# Side-chain edits to a minibinder against a Lentzea alpha/beta hydrolase

The target was an alpha/beta hydrolase from Lentzea, or possibly one domain of that protein. Its binding site lay mainly on helices near the two ends of the sequence, and the binder was a miniprotein of 67 residues.

Target sequence: MEVPGWLAVLLHGERIAFGLKTAGVPVVLTDDIAAAVESSSLPVVLIGHFTGAPAAVRHAQTHSGLAALVLVSPVLGMWDGASDELADLMDEVSSGPSLGSLPTLWLHGADDEIVPISDTRAGTGRIRGSAFEEQVVAGLLTDGAAVARILQFVRGL

Starting design: SNSPYDLFRNLAEELGVEDLRDVVAASRGASYAELTELTREVRARSKDPKLKDLMQFIIDVLAGLAQ

Here is the predicted structure of the unmutated complex.
């Protein structure tokens, strides 16, 4: 696999970060998205995994400079497990603008019992833009499958 | 620009999956699909649940890239 000239920025998902790094993609795992994006000389793909997804979407709604956004089993819309802080951020996302023309990939398992896809679809429906791609995997989306699909998605940009 | 073998070797080595050592040594030139099948065979014989989980991660990456 040839290394594309891009930087992966993640807030959550150590196994996904590891897989991308092993595939030759430079990776930053951080809770300070803006600093990572601003310091990058490479096009940035921001990856919002699980409970890190609202922060990733919020950054994309309020900043320019991303090459793409990837949402992996994202907690958006509603989720029984949300703390008050996470729920507030999810509400900010729902009240924010659509993702516009930003290339976006949403990956989800059809049978995900931790983050039911119907809960997430309520959220993605409010923010999806013109370049929003949905990929639903039969059964459960594993970390390794997510790595492969991210690599293929970015290669197609 | 890594070959399927290079990615497989890096995954097996970085995750410390010793059960795959012999497959790595013998697999130069193998496709993603071939490496997936070889890894499944090793995983099926493994008795260590932690190594089986790591091999499943490798399988999922390789199978996804094989299409």
């Amino acid at each position: 696999m040839e290394v594309p000239g891009w930087l992966a920025v993640l807030l959550h998902g150590e196994r996904i970060a590891f897989g991308l790094k092993t595939a030759g993609v430079p990776v930053v795992l951080t809770d300070d998205i803006a600093a990572a994006v601003e310091s990058s000389s490479l096009p940035v793909v921001l990856i919002g995994h699980f409970t890190g997804a609202p922060a990733a979407v919020r950054h994309a709604q309020t900043h320019s400079g991303l090459a793409a956004l990837v949402l992996v089993s994202p907690v958006l819309g509603m989720w029984d497990g949300a703390s008050d802080e996470l729920a507030d951020l999810m509400d900010e996302v729902s009240s924010g603008p659509s993702l516009g023309s930003l290339p976006t990939l949403w990956l989800h398992g059809a049978d995900d019992e931790i983050v039911p896809i119907s809960d997430t679809r309520a959220g993605t429906g409010r923010i999806r833009g013109s370049a929003f791609e949905e990929q639903v995997v039969a059964g459960l989306l594993t970390d390794g499958a997510a790595v492969a699909r991210i690599l293929q998605f970015v290669r197609g940009l | 620009s890594n070959s399927p073998y290079d990615l497989f070797r890096n995954l097996a080595e970085e995750l410390g999956v010793e059960d795959l050592r012999d497959v790595v040594a013998a697999s130069r030139g193998a496709s993603y699909a071939e490496l997936t099948e070889l890894t499944r065979e090793v995983r099926a014989r493994s008795k260590d649940p932690k190594l089986k989980d790591l091999m499943q991660f490798i399988i999922d990456v390789l199978a996804g890239l094989a299409q």

All structures and binding outcomes described here were predicted computationally rather than measured.

Target residues R15, F18, G19, T22 and A23 formed one side of the site, and a stretch from T142 to Q152 formed the other. In the starting design, L7, L11, E14 and L15 of binder helix 1 met the first side. On binder helix 4, D53 formed a salt bridge with target R15, F57 spanned both sides, and D60, V61, G64 and L65 followed the second. Each candidate was made from the best design so far and compared with it.

## 1. L65F

Replacing L65 in binder helix 4 with phenylalanine gave a far poorer predicted binder. The leucine had rested against target A148 and Q152, whereas the candidate could not be placed reliably on the target. A bulkier, rigid ring may have fitted this surface badly.

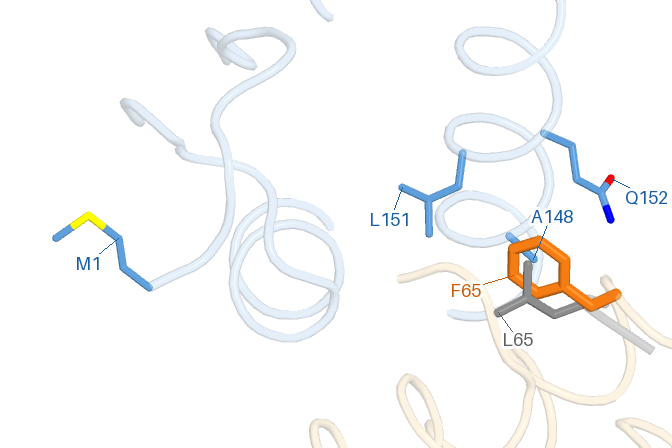
Binder edit L65F near target M1, A148, L151 and Q152, with the old side chain in gray, the new one in orange and target residues in blue. Each close-up shows one of several predicted models, with close polar atoms joined by dashes; some don't hold up in repeat predictions, and the text doesn't count them.

## 2. E14W

The edit E14W, in binder helix 1, ranked worse than the starting design. The glutamate had lain against target F18. Although tryptophan can stack with phenylalanine, the binding arrangement became uncertain, perhaps because of the added bulk or the lost charge.

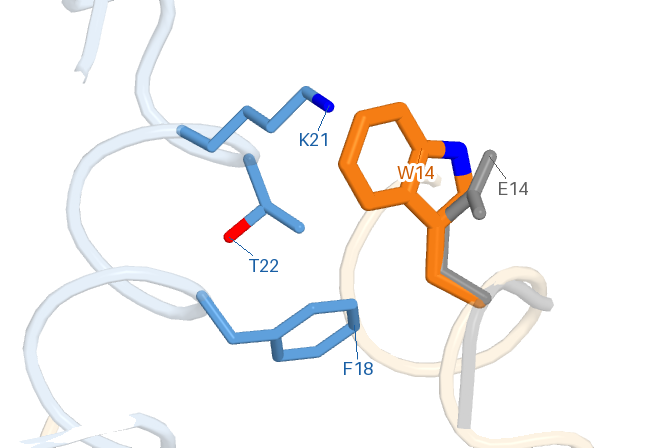
Binder edit E14W beside target F18, K21 and T22.

## 3. F57E

The calculation strongly disfavored F57E in binder helix 4. The phenylalanine had contacted target R15, F18, G19, D143, G144 and V147, and without it no dependable complex emerged. Glycines leave shallow spaces on a helix that a ring can cover. Glutamate would probably cover them poorly while bringing negative charge close to target D143.

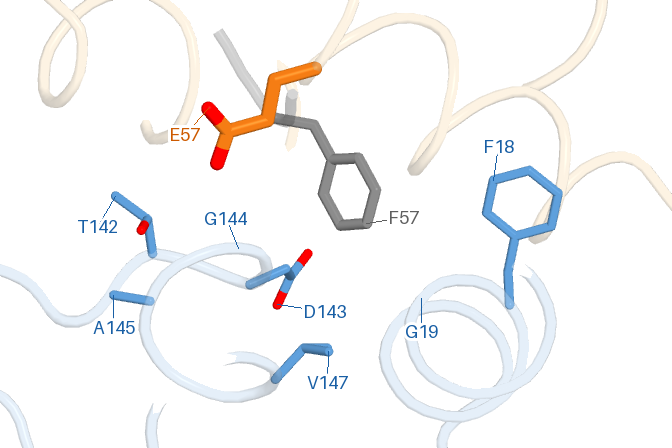
Binder edit F57E among target residues including F18, G19, D143 and G144.

## 4. D53G and F57Y

With D53G and F57Y together in helix 4, the candidate was far less likely to bind, by the model. Its position on the target was unresolved. Glycine removed the side chain that had paired with target R15 and may have loosened the helix, while tyrosine added a hydroxyl to a closely surrounded ring. The two effects could not be separated.

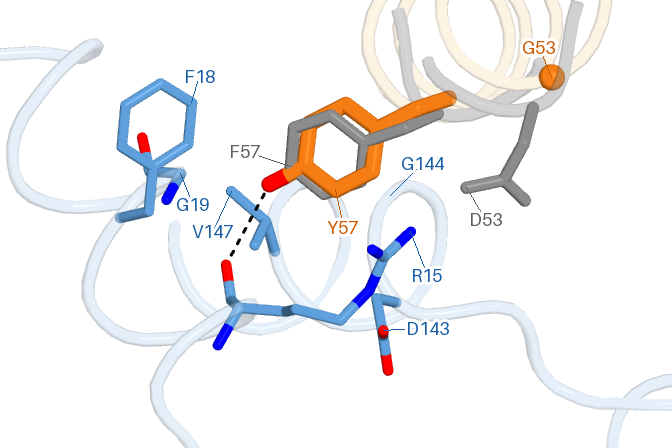
Binder edits D53G and F57Y with target R15, F18, G19, D143, G144 and V147.

## 5. N2W

N2W, in the binder's opening loop, ranked far worse, so the starting design remained the best design so far. The asparagine had only grazed target E2, T22 and A23, yet the candidate had no trustworthy placement. Such marginal contacts did not explain so large a loss.

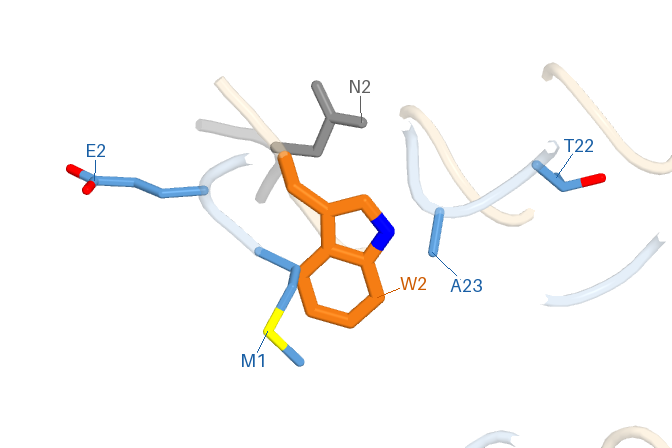
Binder edit N2W, laid onto the earlier design's pose, near target M1, E2, T22 and A23.

## 6. S3P

S3P, at the start of binder helix 1, was predicted to stabilize the complex and was carried forward. The serine had made no lasting contact, whereas the proline lay against target M1. This nonpolar contact may account for the gain. Proline also suits the first turn of a helix and may have steadied the backbone.

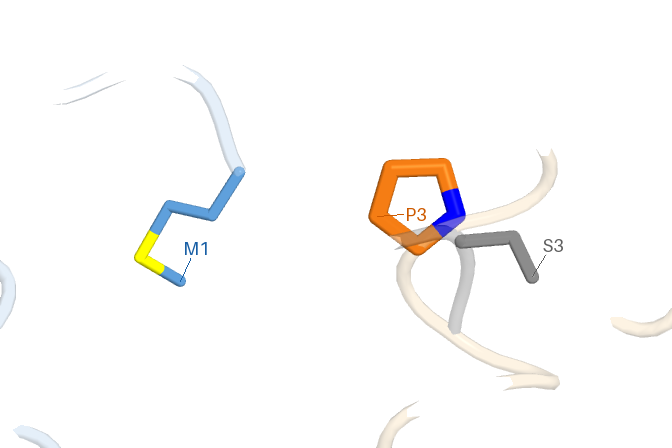
Binder edit S3P beside target M1.

## 7. L54D

Changing L54 in binder helix 4 to aspartate produced a better predicted binder, and the edit was kept. The leucine had scarcely reached target R15, but the aspartate formed a salt bridge with it, alongside binder D53. Arginine can engage more than one carboxylate, and this pairing apparently outweighed the loss of contact between binder F57 and target V147.

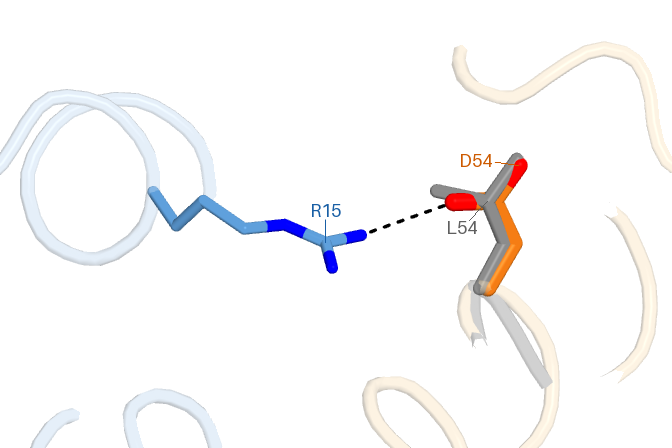
Binder edit L54D beside target R15.

## 8. F57A

The helix 4 edit F57A ranked far worse than the best design so far. It removed the ring that had touched target R15, F18, G19, D143 and G144, and the model no longer settled on a binding mode. Because alanine adds no charge, the result suggested that losing the ring was itself damaging, here and in F57E.

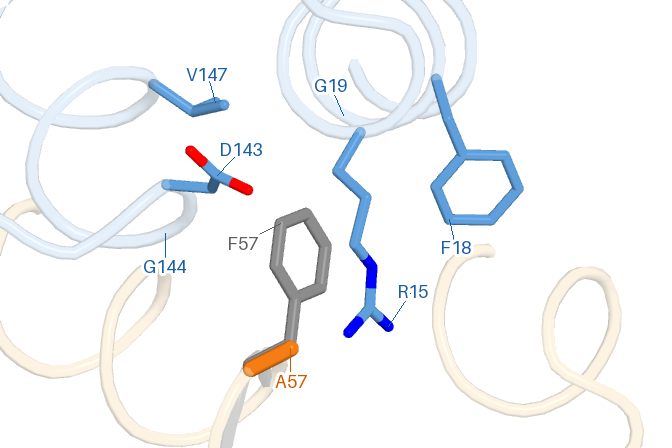
Binder edit F57A, laid onto the earlier design's pose, among target R15, F18, G19, D143, G144 and V147.

## 9. L15I

L15I, in binder helix 1, was predicted to destabilize the complex greatly. Isoleucine still contacted target F18, as leucine had, but binder F57 lost its contact with target G19. Isoleucine branches closer to the backbone, and that change of shape may have disturbed the packing around F57.

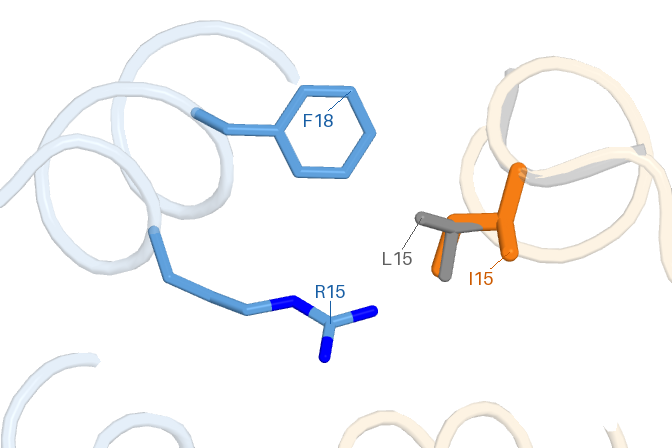
Binder edit L15I near target R15 and F18.

## 10. V17I and V61L

The calculation favored the combination of V17I, in a binder loop, and V61L, in helix 4, and both edits were retained. Neither side chain at position 17 engaged the target consistently. L61 preserved valine's contacts with target G144 and V147 and also reached A148. Its longer nonpolar side chain offered a plausible explanation, but neither edit was tested alone.

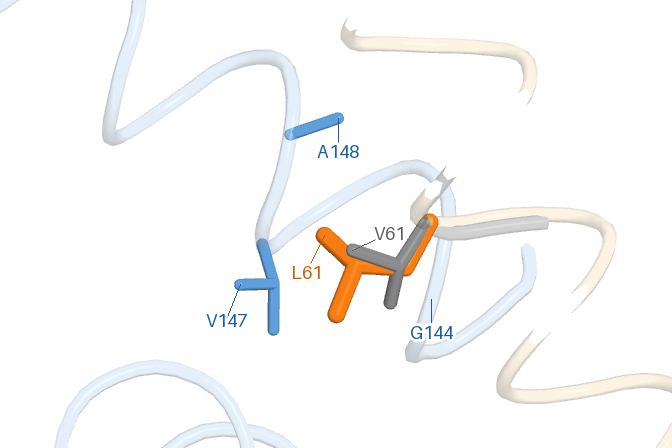
Binder edit V61L against target G144, V147 and A148.

## 11. L15I and Q67T

Pairing L15I in helix 1 with Q67T at the binder's C terminus gave a poorer predicted binder. Position 67 only brushed target Q152 before and after, and I15 stayed against target F18. However, binder P3 lost target M1, and binder F57 again lost target G19. The recurrence was consistent with a cost from isoleucine, although the part played by Q67T remained unknown.

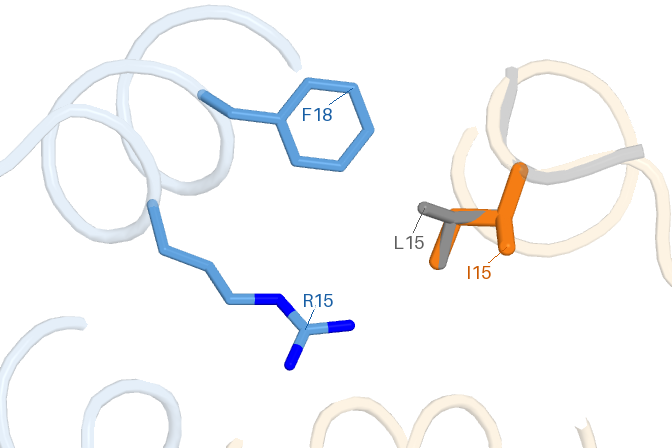
Binder edit L15I with target R15 and F18.

## 12. D19L and L51E

D19L in binder helix 2 and L51E in helix 4 together left the ranking about the same and were not adopted. Neither position held a steady contact with the target before or after, which may explain why exchanging charged and nonpolar side chains mattered little.

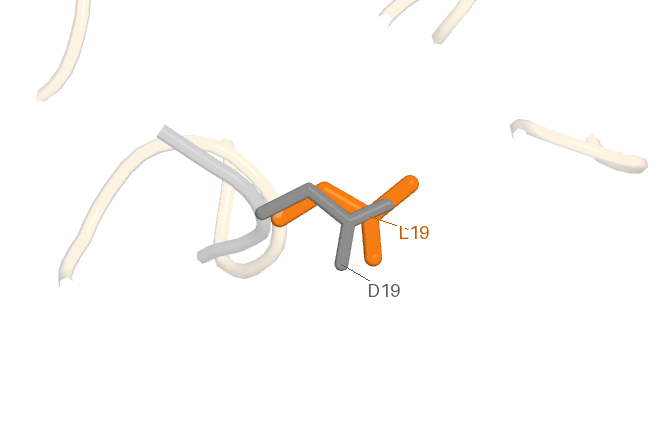
Binder edit D19L, with no target residue close enough to be drawn.

## 13. P4A and D19L

A candidate with P4A in helix 1 and D19L in helix 2 was about as likely to bind, by the model, and was not kept. Both positions stayed outside the interface. Binder P3 lost its contact with target M1 at no evident cost, so that contact may not have been the whole benefit of S3P.

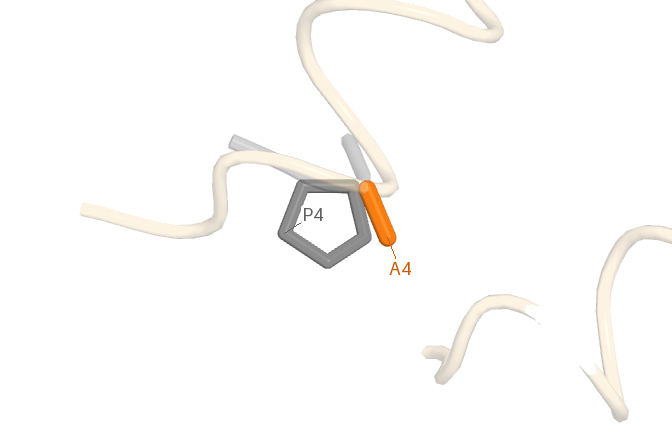
Binder edit P4A, with no target residue near enough to show.

## 14. E14M

E14M, in binder helix 1, was disfavored by the calculation. Methionine kept the contact with target F18 and added one with T22, so the contacts did not account for the decline. Together with E14W, this suggested that the position suited a charged, water-compatible side chain better than a hydrophobic one.

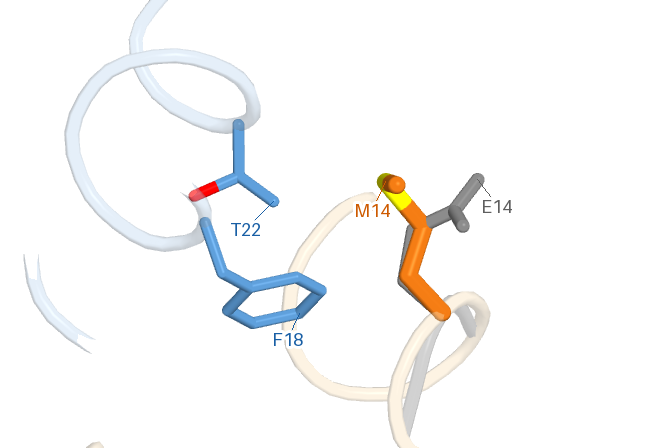
Binder edit E14M beside target F18 and T22.

## 15. L15F and L61E

Combining L15F in binder helix 1 with L61E in helix 4 ranked far worse. L15 had met target F18, and L61 had covered target G144, V147 and A148, but the candidate's orientation could not be established. A charge on that nonpolar patch, crowding near F18, or both could have been responsible.

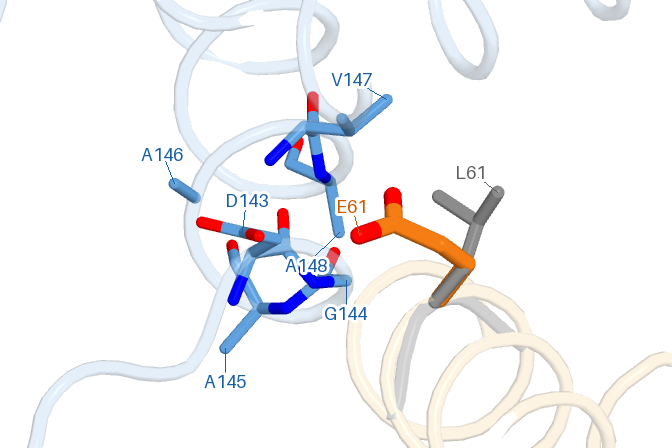
Binder edit L61E, laid onto the earlier design's pose, beside target residues D143 to A148.

## 16. L51E

On its own, L51E in binder helix 4 was neutral in the calculation and was not retained. Neither leucine nor glutamate made a persistent target contact. As in candidate 12, a charge appeared to be tolerated at this position outside the interface.

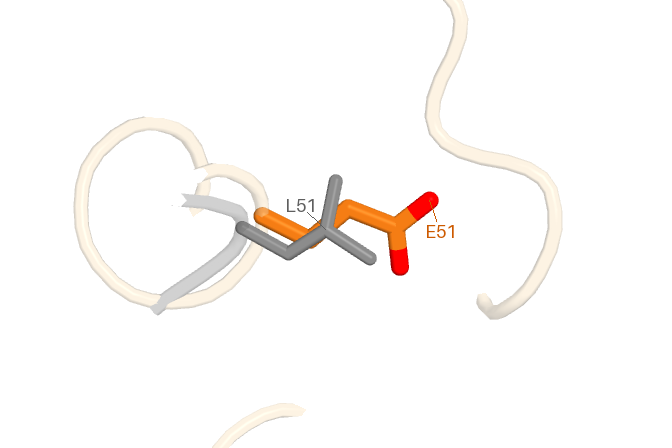
Binder edit L51E, with no target residue within drawing range.

## The final design and what the target favors

The best design overall was candidate 10, which carried S3P, L54D, V17I and V61L. It ranked far better than the starting design, and its interface was predicted with confidence.

Final design: SNPPYDLFRNLAEELGIEDLRDVVAASRGASYAELTELTREVRARSKDPKLKDDMQFIIDLLAGLAQ

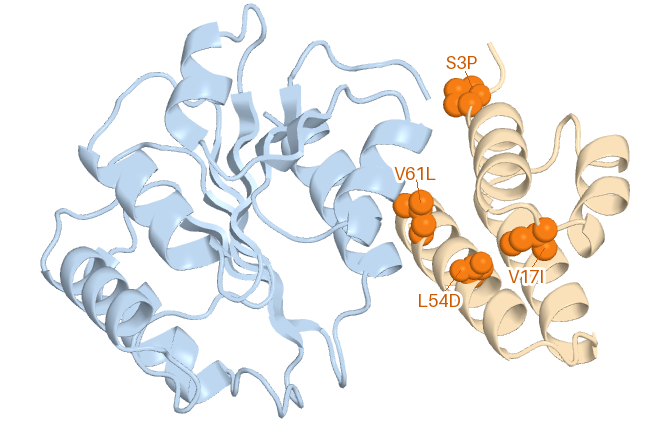
The final complex, with the target in pale blue, the binder in pale orange and side chains that differ from the start as orange spheres.

The predictions favored a nonpolar center built around binder F57, lying over target F18, G19 and G144. Around it they favored leucine at binder position 15 against target F18, at 61 against G144, V147 and A148, and at 65, which finally met M1, A148 and L151. At the edges, they favored aspartates at binder positions 53 and 54 facing target R15, glutamate at 14 and proline at 3.

Other contacts persisted but were never tested by edits. Binder L7 and L11 covered target T22, with L7 also reaching A23. Binder D60 hydrogen-bonded to target T142, and the backbone of binder G64 to target Q152.

The calculation disfavored removing the ring at binder position 57, isoleucine at 15, tryptophan at 2, phenylalanine at 65 and hydrophobic replacements at 14. D53G with F57Y, and L15F with L61E, were disfavored as pairs. Overall, the predictions favored closely fitted nonpolar side chains and acidic partners for target R15 over added bulk or added contact alone.